# Side-chain replacements in a nanobody designed against a Nitrospina BON domain-containing protein

Target, a BON domain-containing protein from Nitrospina: MLRWMSCALLTIALLLPVSTYARELRQPWQILIDSVTYLRGLPEVAWVRVEGHHVLIGWTEPPRRFRAINLTAAKYASRALPKEEVHIVSLRANQDEWHPGSDEPSLCTTAAIKGEIIKTNC

Starting nanobody (both chains numbered sequentially, without an antibody scheme): QVQLVESGGGLVRTGGSLRLSCAASGSISSISPIKWYRQAPGLQREWIATILANGKPVYASSVEGRFTGSRENEETVYLYLNNLEPEDTAVYYCEVTDRSNGPAYWGQGTQVTVSS

All structures and changes in binding were predicted by computation, and none was measured experimentally.

## CDR1 and the start of CDR2

In round 1, the binder replacement K35L lowered computed binding. The lysine had hydrogen-bonded to the backbone of target L42 and V45 and rested against target P43, whereas the variant could not be placed reliably. Leucine has no side-chain donor, so losing those bonds was a plausible cause.

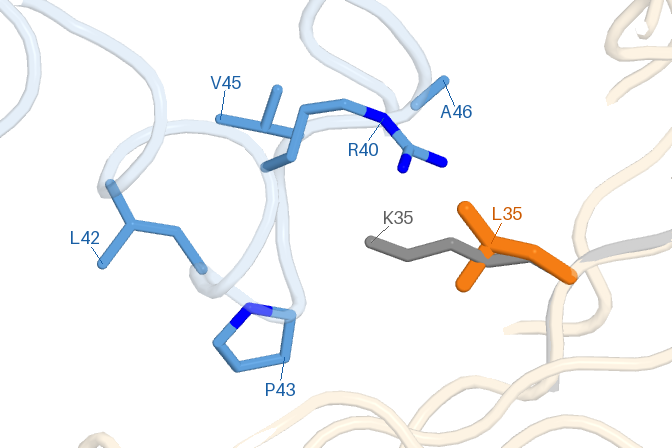
K35L near target R40, L42, P43, V45 and A46, with the variant laid onto the earlier pose, the old side chain gray, the new one orange and target residues blue. The close-ups each come from a single predicted structure, whose polar contacts are dashed; some don't hold up in repeat predictions, and the text doesn't count them.

Round 2 tested P33M, and computed binding went down. Binder P33, in CDR1, had lain against target P43, but methionine gave no dependable model of the complex. A flexible chain may have been a poor substitute for a compact ring that also restrains the loop.

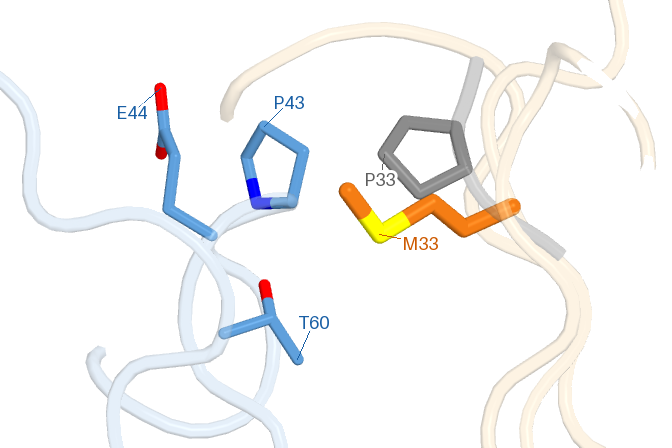
P33M with target P43, E44 and T60.

With T50L in round 3, computed binding also fell. The binder's CDR2 threonine had contacted target T60, and the variant's position was uncertain. Leucine's extra bulk or missing hydroxyl could have been responsible. The parent sequence remained the starting design.

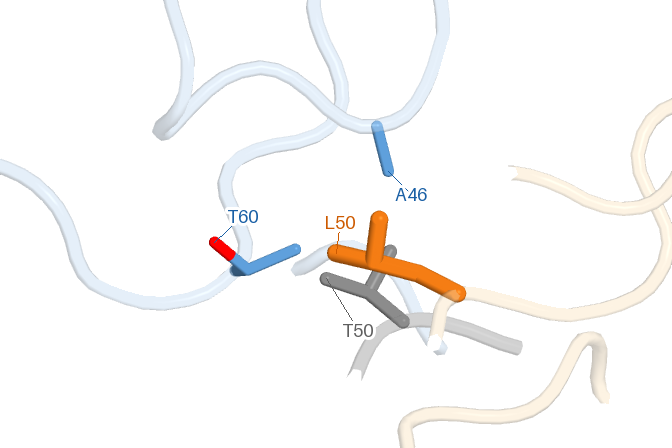
T50L beside target A46 and T60.

## CDR3 near target Y38 to G41

S100Y, in round 4, left computed binding about the same. The binder's serine had no consistent target contact, and the tyrosine only grazed target Y38, apparently too lightly to matter. The replacement was not kept.

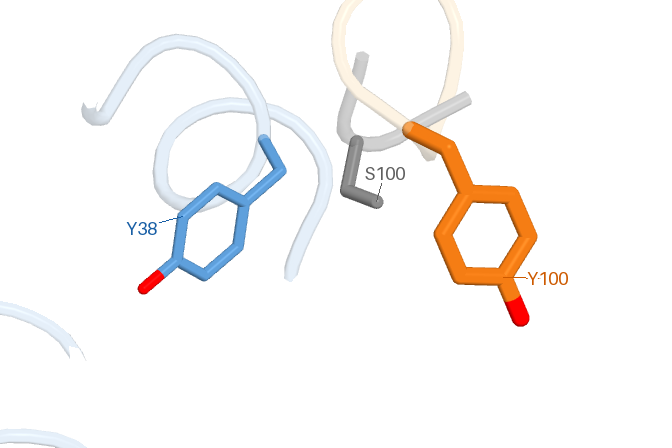
S100Y and target Y38, with the old binder laid onto the new pose.

Round 5 introduced T97I, and computed binding went up. Binder T97 had contacted target G41, while isoleucine reached both G41 and R40. It retained threonine's branched shape but offered more nonpolar surface, which probably suited the exposed glycine backbone and the adjoining arginine. This variant became the parent sequence.

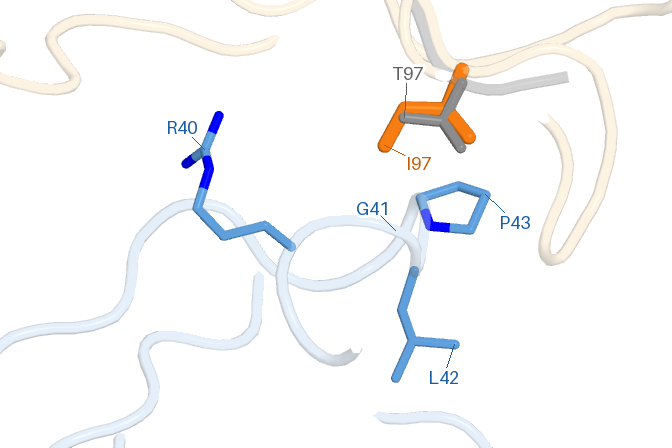
T97I next to target R40, G41, L42 and P43.

## Contacts around target P43 and A93

In round 6, P33Q reduced computed binding. Glutamine preserved the proline's contact with target P43 and added a hydrogen bond to its backbone, but binder I97 lost contact with target G41. The new bond may have come at the cost of a poorer fit nearby.

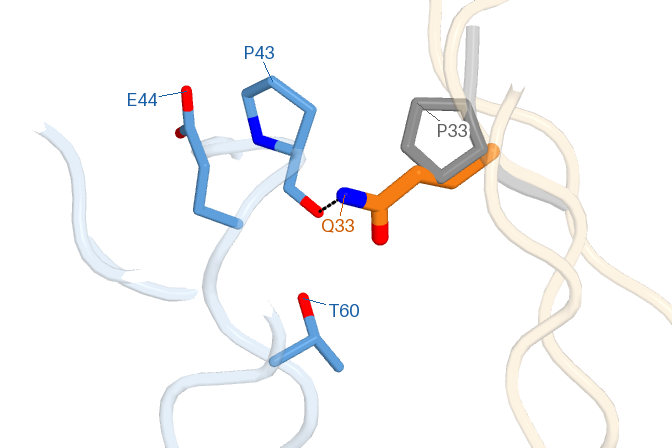
P33Q with target P43, E44 and T60.

K35Y followed in round 7, and computed binding dropped sharply. In the parent sequence, binder K35 hydrogen-bonded to the backbone of target V45; with tyrosine, no reliable arrangement emerged. Together with K35L, this suggested a need for lysine's flexible reach and charged amine, which a hydroxyl on a rigid ring could not reproduce.

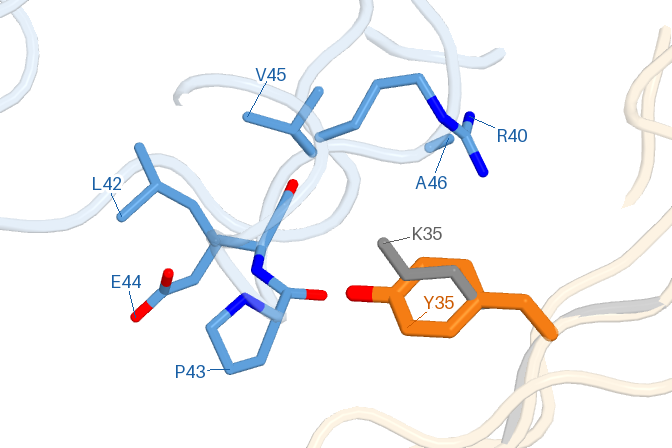
K35Y among target R40 and L42 through A46, with the variant laid onto the earlier pose.

Round 8 tested V58L in CDR2, and computed binding went down steeply. The binder's valine had only brushed target A93, yet the leucine variant could not be positioned with confidence. That marginal contact did not explain so large a loss.

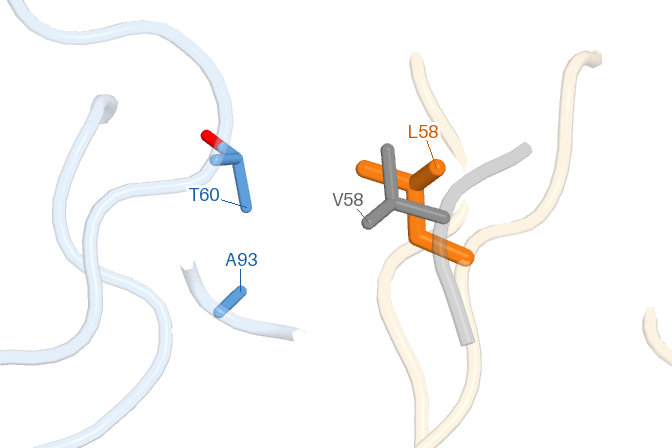
V58L near target T60 and A93.

## The target stretch from R40 to P43

I97R caused a large fall in computed binding in round 9. Binder I97 had rested on target R40 and G41, and the variant's placement was unresolved. A long, positively charged side chain may have been repelled by target R40 while also giving up the compact nonpolar contact.

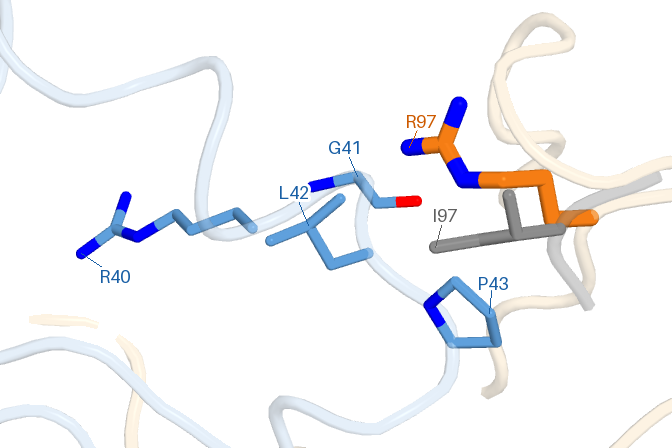
I97R beside target R40, G41, L42 and P43.

In round 10, P33R sent computed binding far below that of the parent sequence. The proline's contact with target P43 gave way to an uncertain complex. Arginine, like methionine and glutamine, lacked the ring, and its size and charge may have compounded the problem.

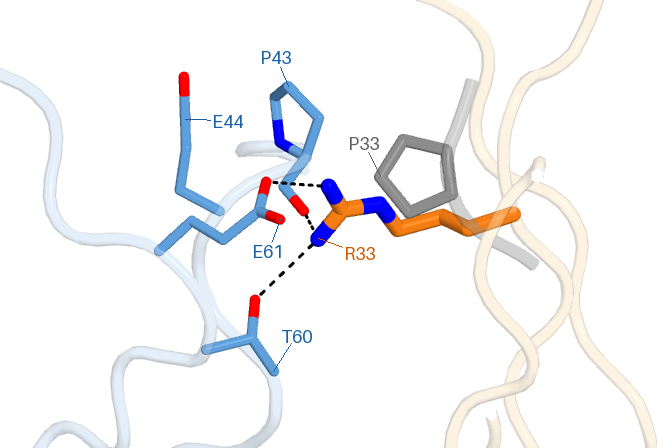
P33R with target P43, E44, T60 and E61.

Round 11 tested P33G, and computed binding again went down sharply, with no trustworthy model of the complex. Glycine removed the side chain that had met target P43 and freed the binder's backbone. Since both larger and smaller residues fared worse, proline's shape and rigidity seemed to matter more than size alone.

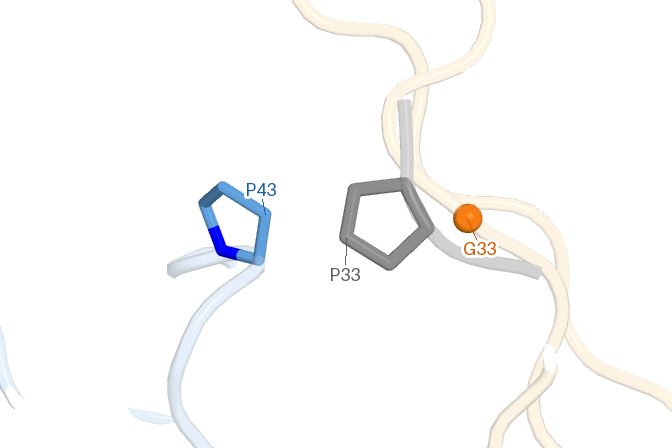
P33G opposite target P43.

With I97S in round 12, computed binding declined. Serine still touched target G41 but lost isoleucine's contact with target R40. Threonine had shown the same pattern, supporting the inference that this binder position benefited from an uncharged side chain large enough to reach both.

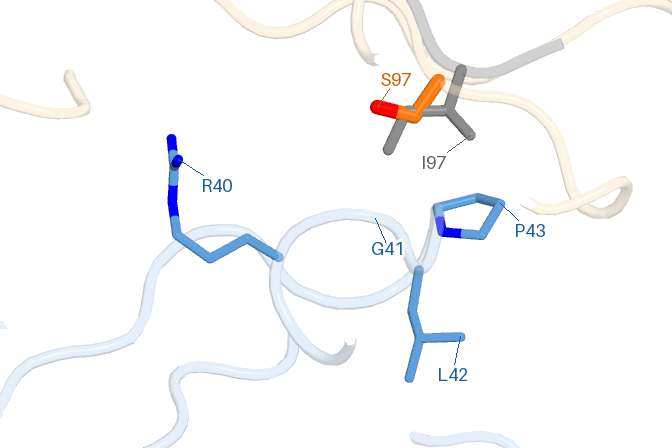
I97S next to target R40, G41, L42 and P43.

## CDR2 near target T60, E61 and A93

Y59D made essentially no difference to computed binding in round 13. Neither binder residue held a steady contact with the target, which probably explained the tolerance of such a different side chain. Binder I97 gained a contact with target T37 without evident benefit, and the parent sequence still carried only T97I.

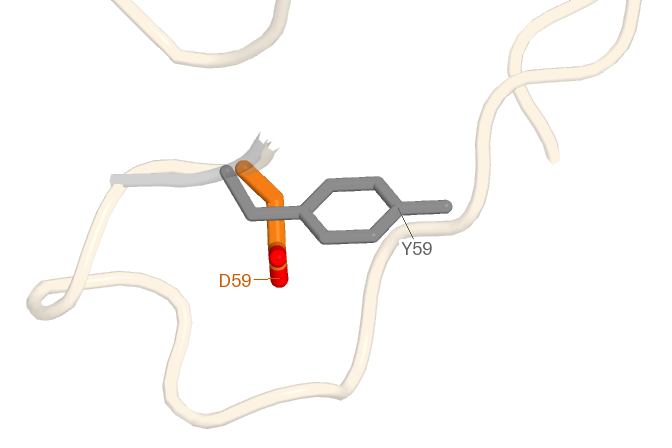
Y59D, with the old binder laid onto the new pose and no target residue close enough to draw.

In round 14, V58Y raised computed binding. Where valine had skimmed target A93, tyrosine lay against both A93 and T60 of the target and hydrogen-bonded to target E61. A flat ring tipped with a hydroxyl appeared to fill this site and reach its acidic edge in a way leucine could not. The parent sequence now carried T97I+V58Y.

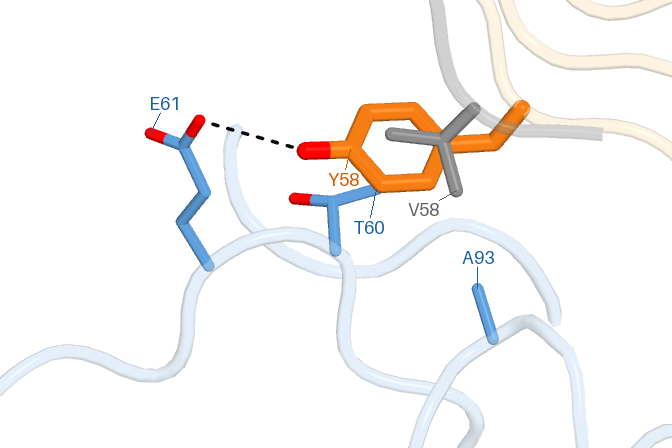
V58Y with target T60, E61 and A93.

## CDR1, CDR2 and CDR3 along the target loops

Round 15 applied P33Q to this parent sequence, and computed binding went down. Glutamine kept the contact with target P43 and hydrogen-bonded to the backbone of target L42 and P43, but binder Y58 lost its bond to target E61. As in round 6, a local gain accompanied a loss elsewhere, suggesting that proline helped seat the wider interface.

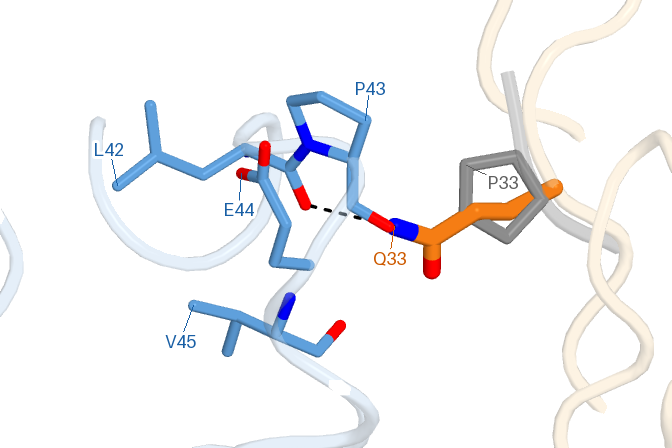
P33Q near target L42, P43, E44 and V45.

Y58W lowered computed binding in round 16. Tryptophan contacted target T60, E61 and A93 but lacked the tyrosine's hydrogen bond to E61. A larger aromatic surface apparently could not make up for a well-placed hydroxyl.

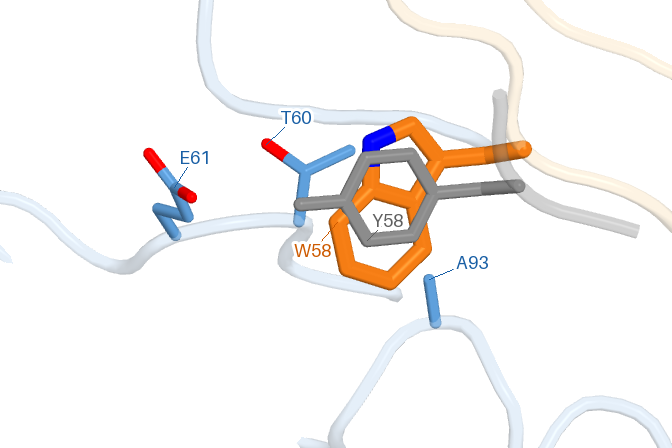
Y58W beside target T60, E61 and A93.

In round 17, S100Y was tested on T97I+V58Y, and computed binding went up. Binder S100 already touched target L42 in this parent sequence, and tyrosine kept that contact, plausibly offering the leucine a broader nonpolar surface. Elsewhere, binder T50 gained contact with target T60, and binder L52 and Y58 with target E61. Binder L52 left target T60, while binder W47 lost a hydrogen bond to the target A46 backbone and a contact with target D96. The gain could therefore not be assigned to one contact, but the contrast with round 4 indicated that the replacement's value depended on its background. It was retained.

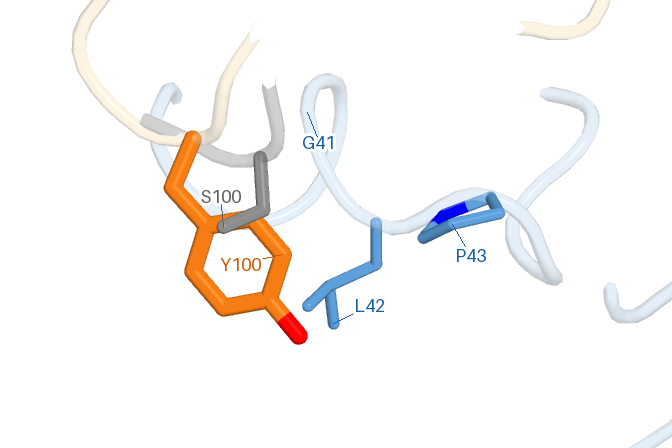
S100Y with target G41, L42 and P43.

## The interface as a whole

The best design carried T97I+V58Y+S100Y. Its computed binding was far above that of the starting design, and its interface was predicted with confidence.

Final nanobody: QVQLVESGGGLVRTGGSLRLSCAASGSISSISPIKWYRQAPGLQREWIATILANGKPYYASSVEGRFTGSRENEETVYLYLNNLEPEDTAVYYCEVIDRYNGPAYWGQGTQVTVSS

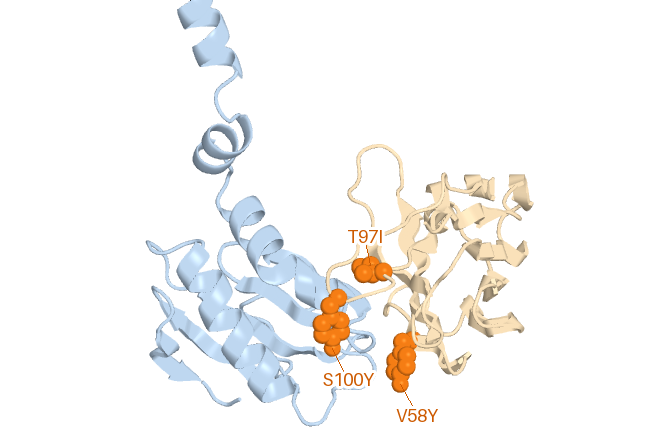
The whole final complex, with the target pale blue, the binder pale orange and side chains that differ from the start shown as orange spheres.

Along the target stretch from R40 to V45, the predictions favored proline at binder position 33 against target P43, and lysine at 35 to bond with the target backbone, despite its proximity to the like-charged R40. They favored a branched nonpolar residue at binder position 97 over target R40 and G41 and, once I97 and Y58 were present, tyrosine at 100 against target L42.

Around target T60 and E61, they favored threonine over leucine at binder position 50 and a hydroxyl-bearing aromatic at 58. Binder L52 also contacted target E61, and binder K56 formed a salt bridge with it.

Like L52 and K56, several other interface residues were never varied, so their importance remained untested. Binder Y37 and E95 held target R40 through a hydrogen bond and a salt bridge, respectively. Binder W47 lay against target A46, W47 and A93, and binder S61 hydrogen-bonded to target D96.

The predictions argued against replacing binder P33 or K35, placing arginine or a small polar residue at 97, or using leucine or tryptophan at 58. They favored added contacts that left the rest of the interface well seated, since a new hydrogen bond alone did not ensure higher computed binding.